# A helical minibinder against chloroplast ribosomal protein L18

The starting design is an 86-residue minibinder that lays two helices across the strands of its target, chloroplast ribosomal protein L18 from Micromonas. All structures and outcomes here are computed predictions, and none has been confirmed by experiment.

Target sequence: MSASVKTIGRGEQLHHLLVFFSNRAVYAQVLRKVDSHIVAAASTTEKVLRATLTNLGNEDAAASVGRVVAERSIAAGIHVVHFNRPKGKRFHGKLRTLIDNMRDAGLPLK

Starting design: SESVTEKKKKRLRKVLEFIFKWAKVEFEEYADEYAENPEAIEEFFEDMVEEMVSQFADDDEEEEEFIKEFIKEMKKEIKKILKRLQ

Helix 1 runs from the target loop around Asp35, over target Ile38 and Tyr27, to target Arg24. Helix 2 covers target Leu18 and Phe20 and ends near target Asn84. Below, target residues are always marked as such, and all others belong to the binder. Each trial starts from the parent, meaning the best design so far, and is compared with it.

## Along the target's strands and their edges

Trial 1 changes Val15 to Leu in helix 1, where the valine rests against target Leu31. The modelled interface deteriorates, and Val15 stays. Leucine keeps that contact and also reaches target Leu18, so lost contacts do not explain the result. The larger side chain may fit the space less comfortably.

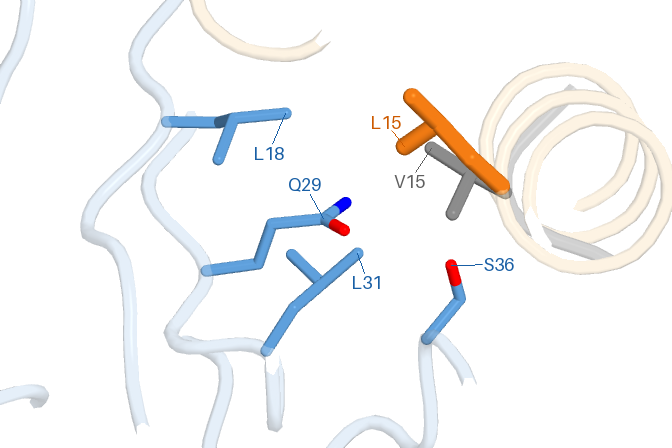
Val15 to Leu, with the old side chain in gray, the new one in orange, and target Leu18, Gln29, Leu31 and Ser36 in blue. In every panel, a dashed line is a polar contact in that particular model; the description keeps to bonds found in a majority of the models.

Trial 2 changes Gln55 to Asn in helix 2. The glutamine lies against target Leu18, Val19, Phe83 and Pro86 and hydrogen-bonds to the backbone of target Val19, while its own backbone bonds to target Asn84. The change is predicted to diminish binding sharply and is dropped. The binder can no longer be placed reliably, so there are no new contacts to read. Asparagine may be too short to reach the target backbone and too polar to compensate by packing.

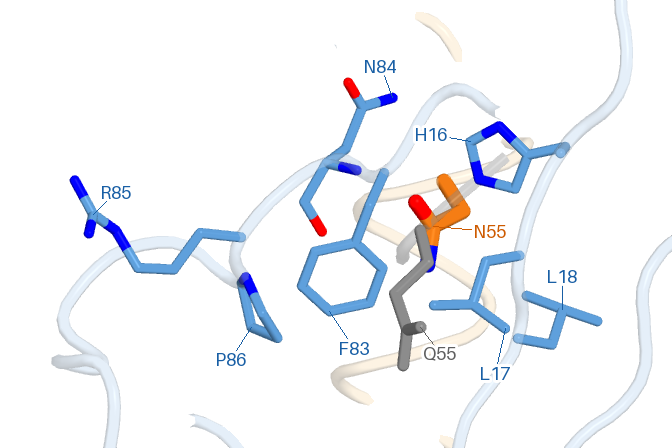
Gln55 to Asn, near target Leu18, Phe83, Asn84 and Pro86.

Trial 3 changes Gln55 to Leu, replacing the same hydrogen-bonding amide with hydrocarbon. Predicted binding is about the same, and the parent stands. Leucine touches target His16 in place of the old partners. Helix 1 contacts shift too, with Ile19 meeting target Phe20 and Glu26 trading its salt bridge to target Arg24 for a hydrogen bond to target Ser22. The glutamine's hydrogen bond appears replaceable when other contacts form.

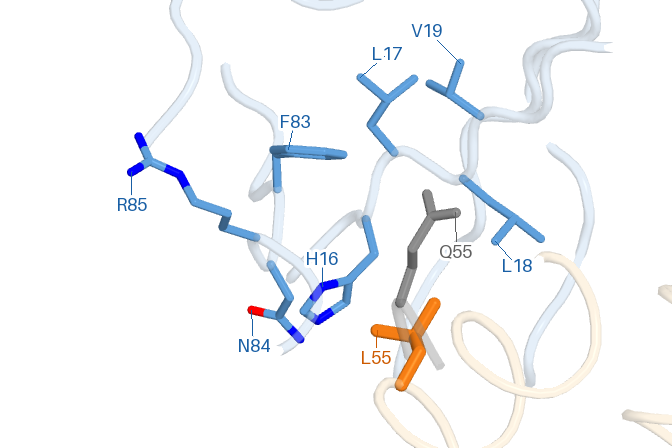
Gln55 to Leu, near target His16, Leu18, Val19 and Asn84.

Trial 4 changes Tyr34 to Arg at the far end of helix 1, where the tyrosine hydrogen-bonds to target Arg24. By the model, this design is less likely to bind, so Tyr34 remains. Arg34 finds no lasting partner, and the salt bridge from Glu26 to target Arg24 disappears. Repulsion between the arginines is a plausible cause.

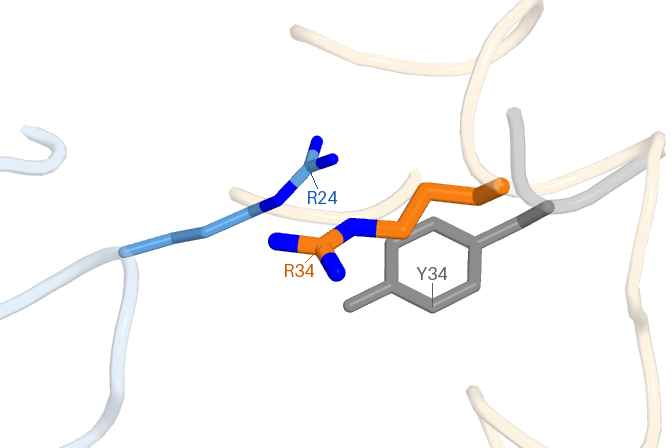
Tyr34 to Arg beside target Arg24, with the old binder superimposed on the new pose.

## Around the target loop from Lys33 to Asp35 and the neighbouring strands

Trial 5 changes Phe56 to Leu at the end of helix 2. The ring sits on target Leu18, and the residue's backbone hydrogen-bonds to target Lys33. The modelled interface improves, and this design becomes the parent. Leu56 still meets target Leu18, the bond to target Lys33 goes, and Ala57 settles against target Asn84. A smaller nonpolar side chain of this shape may let the helix end seat better.

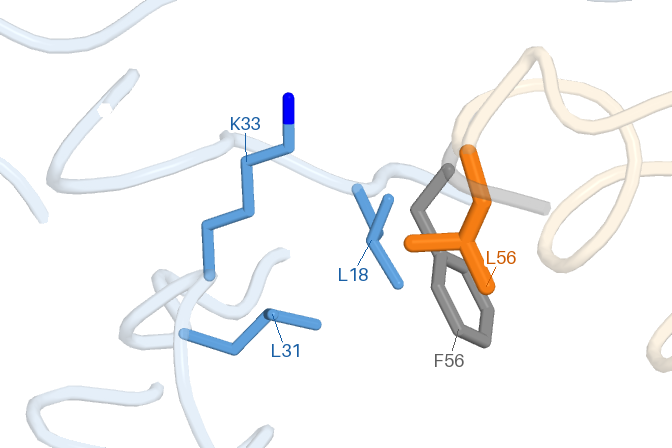
Phe56 to Leu, with target Leu18, Leu31 and Lys33.

Trial 6 changes Arg11 to Gln early in helix 1. The arginine lies along target Asp35 and Ser36, and its backbone hydrogen-bonds to the latter. The change is predicted to diminish binding and is not kept. Gln11 holds on to target Ser36 but loses target Asp35, as does nearby Lys14. Arginine's length and positive charge probably both suit this acidic spot, although no salt bridge is seen.

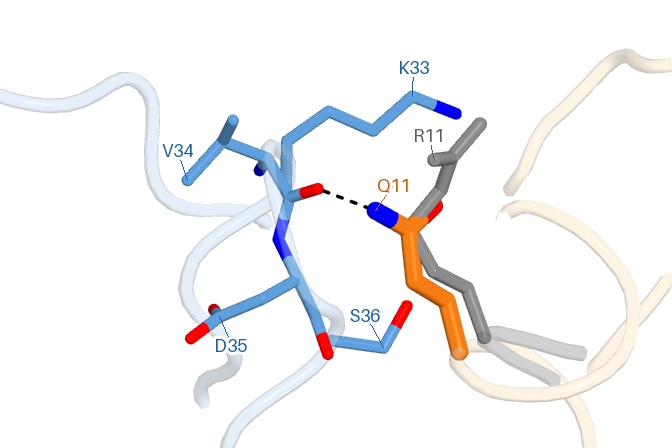
Arg11 to Gln, beside target Lys33, Val34, Asp35 and Ser36.

Trial 7 changes Gln55 to Glu and Leu56 to Asn. Both old residues touch target Leu18, and Gln55 also bonds to the backbone of target Val19. The modelled interface deteriorates severely, and neither change is kept. Glu55 stays on target Leu18 but now hydrogen-bonds to target His16, while Asn56 only grazes target His16, Leu18 and Leu31. Placing a charge and a polar amide over these leucines is probably costly, though the share of each cannot be separated.

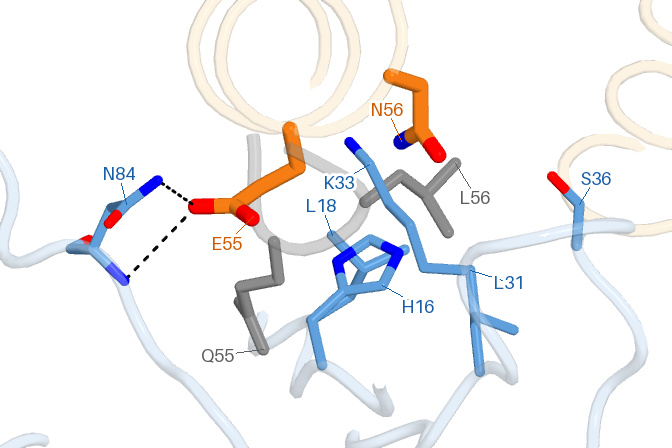
Gln55 to Glu and Leu56 to Asn near target His16, Leu18 and Leu31, with the old binder superimposed on the new pose.

Trial 8 changes Met52 to Asn in helix 2, where the methionine spreads over target Leu18, Val19, Phe20 and Gln29. The design is far less likely to bind, by the model, and Met52 stays. No dependable arrangement of the complex emerges. The parent's contacts suggest that a short polar side chain cannot cover this largely hydrophobic patch.

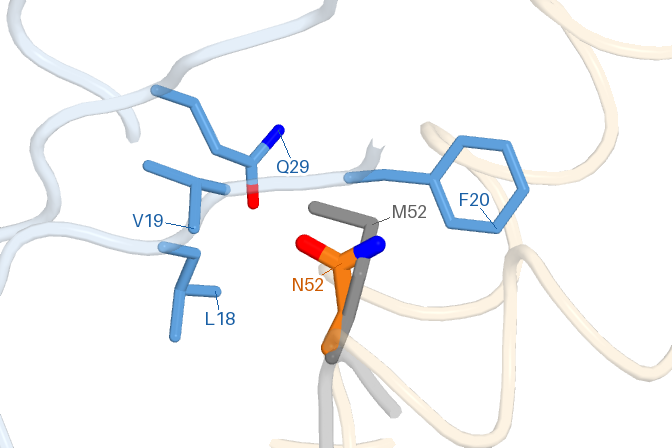
Met52 to Asn, with target Leu18, Val19, Phe20 and Gln29.

Trial 9 changes Arg11 to Ala, removing most of the side chain that lies along target Asp35 and Ser36. This is predicted to diminish binding greatly, so the parent keeps Arg11. Ala11 retains only its backbone hydrogen bond to target Ser36, and Lys14 again lets go of target Asp35. The decline from arginine through glutamine to alanine suggests that side-chain reach along this loop matters.

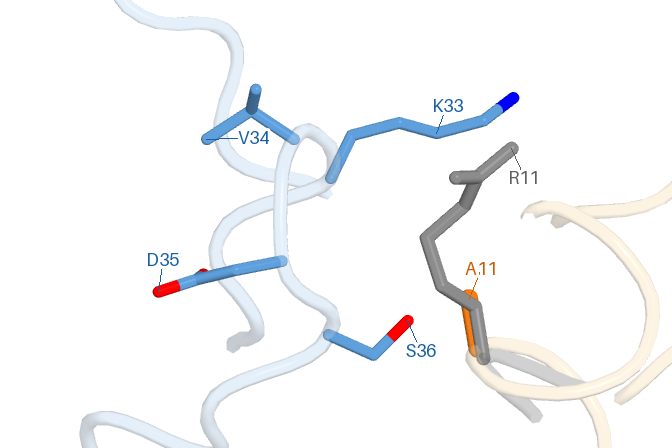
Arg11 to Ala, beside target Lys33, Val34, Asp35 and Ser36.

Trial 10 changes Gln55 to Met and Leu56 to Ile, the pair that shares target Leu18. The modelled interface deteriorates, and both are set aside. Met55 preserves the glutamine's packing but cannot make its hydrogen bond to target Val19. Ile56 touches target His16, Leu18 and Leu31, while Ala57 leaves target Asn84. The helix end may sit less well despite the wider contact, but either change could be responsible.

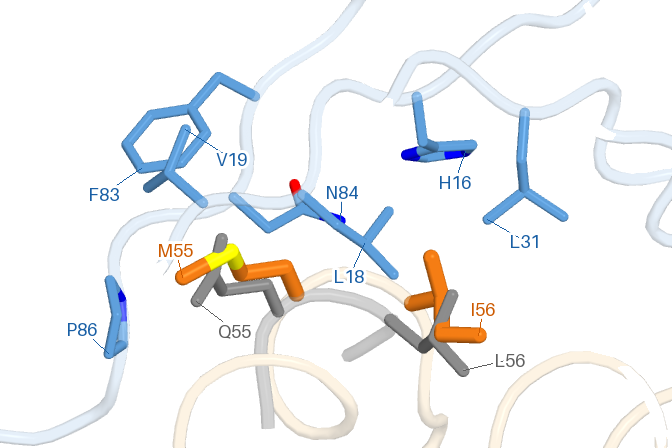
Gln55 to Met and Leu56 to Ile, with target His16, Leu18, Val19, Leu31 and Asn84.

## The polar rim

Trial 11 changes Lys14 to Arg in helix 1. The lysine touches target Ser36 and hydrogen-bonds to the backbone of target Asp35. The modelled interface is about as good as before, and Lys14 stays. Arginine makes the same hydrogen bond without touching target Ser36, so either long, positive donor seems to serve.

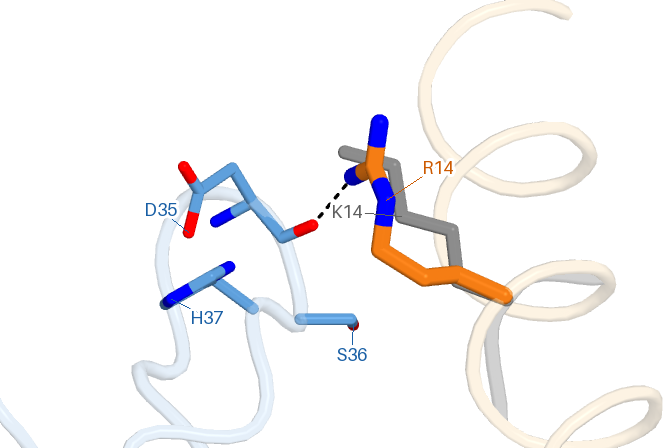
Lys14 to Arg, near target Asp35, Ser36 and His37.

Trial 12 changes Glu51 to Lys in helix 2, reversing the charge of a residue that leans on target Phe20 and forms a salt bridge with target Lys89. Predicted binding hardly moves, and the parent is retained. Lys51 loses the salt bridge but still meets target Phe20. That ion pair apparently adds little in this parent, as is common for charges accessible to water.

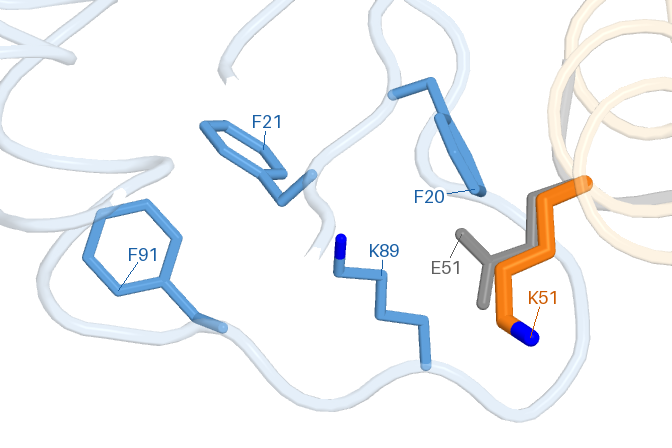
Glu51 to Lys, with target Phe20, Phe21, Lys89 and Phe91.

Trial 13 changes Tyr30 to Gln in helix 1, where the ring lies against target Arg24. By the model, binding becomes less likely, and Tyr30 is kept. Gln30 both touches and hydrogen-bonds to target Arg24, but Glu26 loses its salt bridge and Tyr34 its hydrogen bond to that residue. The ring may hold the arginine where its other partners can reach it.

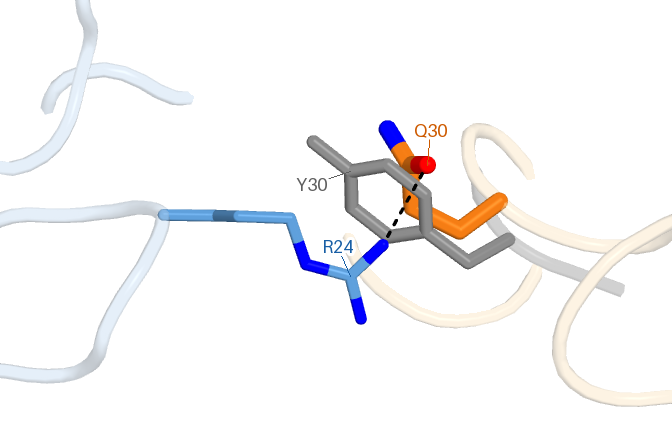
Tyr30 to Gln, beside target Arg24.

## The strand face from target Tyr27 to Leu18

Trial 14 changes Ile19 to Thr in helix 1, where the isoleucine has no consistent contact with the target. The change is predicted to boost binding, and Thr19 joins Leu56 in the parent. Threonine hydrogen-bonds to target Gln29. Nearby, Trp22 gains contact with target Ala42 and a hydrogen bond to target Ser43, although some outer contacts lapse, including the salt bridge from Glu26 to target Arg24. A small hydroxyl-bearing residue probably gives the target's amide a partner while letting the helix settle.

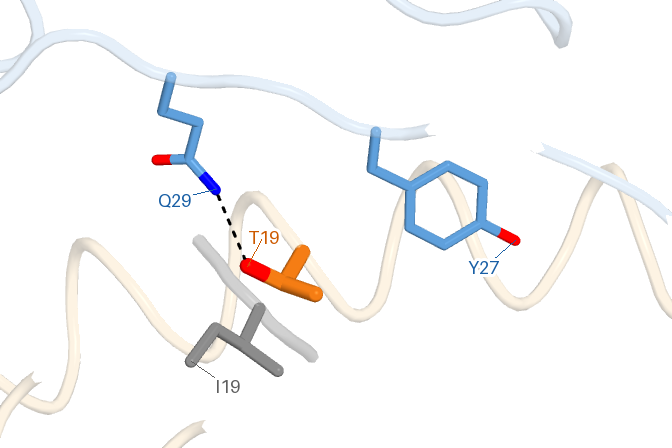
Ile19 to Thr, with target Tyr27 and Gln29.

Trial 15 changes Trp22 to Met in the middle of helix 1. The tryptophan spans target Tyr27, Ala28, Gln29, Ala41, Ala42 and Ser43, hydrogen-bonding to that serine. The modelled interface deteriorates, so Trp22 remains. Met22 packs only against target Tyr27, and its backbone bonds to target Thr45. Elsewhere, Glu51 regains a salt bridge to target Lys89 that this parent lacks. A narrow, flexible chain seems unable to replace a broad ring lying across neighbouring strands.

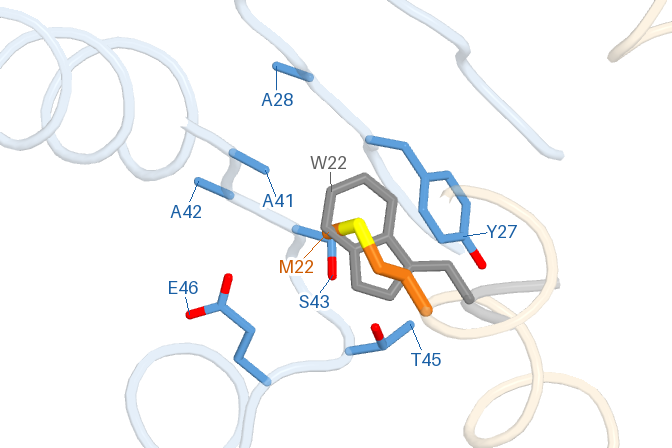
Trp22 to Met, with target Tyr27, Ala41, Ser43 and Thr45.

Trial 16 combines Trp22 to Met with Glu51 to Lys. In the parent, Trp22 bridges the strands bearing target Tyr27 and Ser43, and Glu51 touches target Phe20 and Phe91. The pair is predicted to diminish binding steeply and is discarded. Met22 keeps only target Tyr27, and Lys51 only target Phe20. The drop exceeds that for Met22 alone, although Lys51 is neutral in an earlier parent. Perhaps the salt bridge to target Lys89 matters more once the tryptophan is gone.

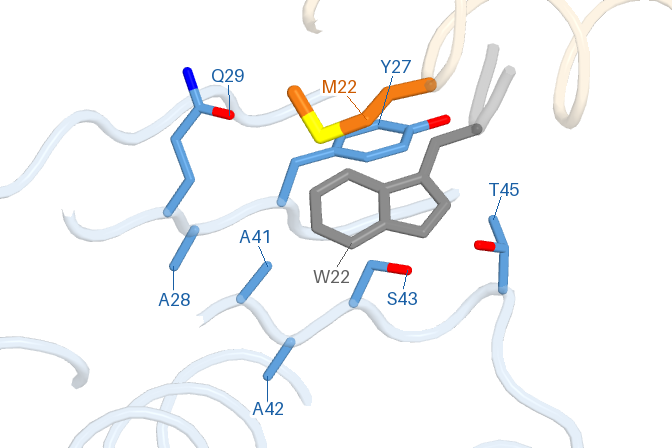
Trp22 to Met, with target Tyr27, Gln29, Ala41 and Ser43.

Trial 17 changes Ala23 to Val in helix 1 and Gln55 to Val in helix 2. Ala23 just brushes target Tyr27, while Gln55 touches target Leu18 and bonds to the backbone of target Val19. This design is more likely to bind, by the model, and both changes are carried forward. Val23 rests on target Tyr27 and Val55 on target Leu18. Val15 gains target Ser36 and Ile38, while Trp22 gives up target Ala28 and Gln29. Compact nonpolar side chains may fit these surfaces well, but neither change is tested alone, so neither can take the credit.

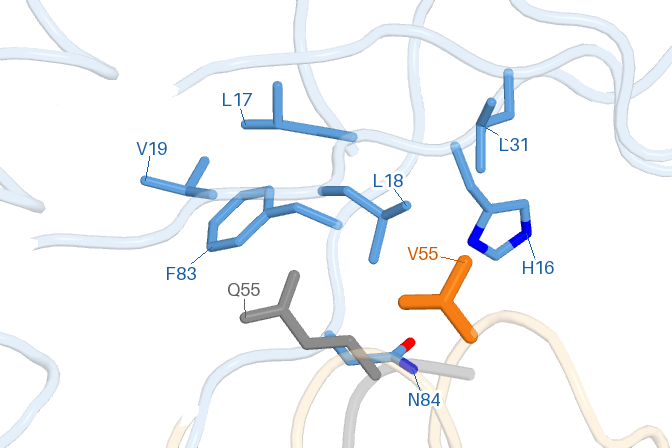
Gln55 to Val, near target His16, Leu18, Val19 and Leu31.

## The whole interface

The best design comes from trial 17 and carries Ile19 to Thr, Ala23 to Val, Gln55 to Val and Phe56 to Leu. Its interface is modelled with confidence, and its predicted binding is far better than that of the start.

Final design: SESVTEKKKKRLRKVLEFTFKWVKVEFEEYADEYAENPEAIEEFFEDMVEEMVSVLADDDEEEEEFIKEFIKEMKKEIKKILKRLQ

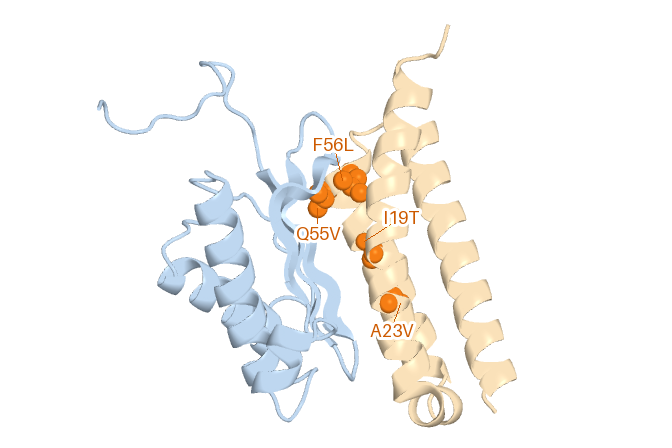
The final complex, with the target in pale blue, the binder in pale orange and the side chains that differ from the start as orange spheres.

The predictions favor nonpolar cover over the target's strands. On helix 1, that means a broad aromatic at position 22 beside target Tyr27 and valine rather than leucine at 15, with a small hydrogen-bonding residue at 19 to meet target Gln29. On helix 2, they favor methionine at 52 over target Leu18 and Phe20, and leucine rather than phenylalanine at 56. Valines at 23 and 55 are supported as a pair.

At the rim, the predictions favor arginine at 11 and either lysine or arginine at 14, facing target Asp35, along with tyrosines at 30 and 34 near target Arg24. They argue against short polar side chains over target Leu18, a shorter residue at 11, a positive charge at 34, and giving up the tryptophan at 22, especially together with a charge reversal at 51.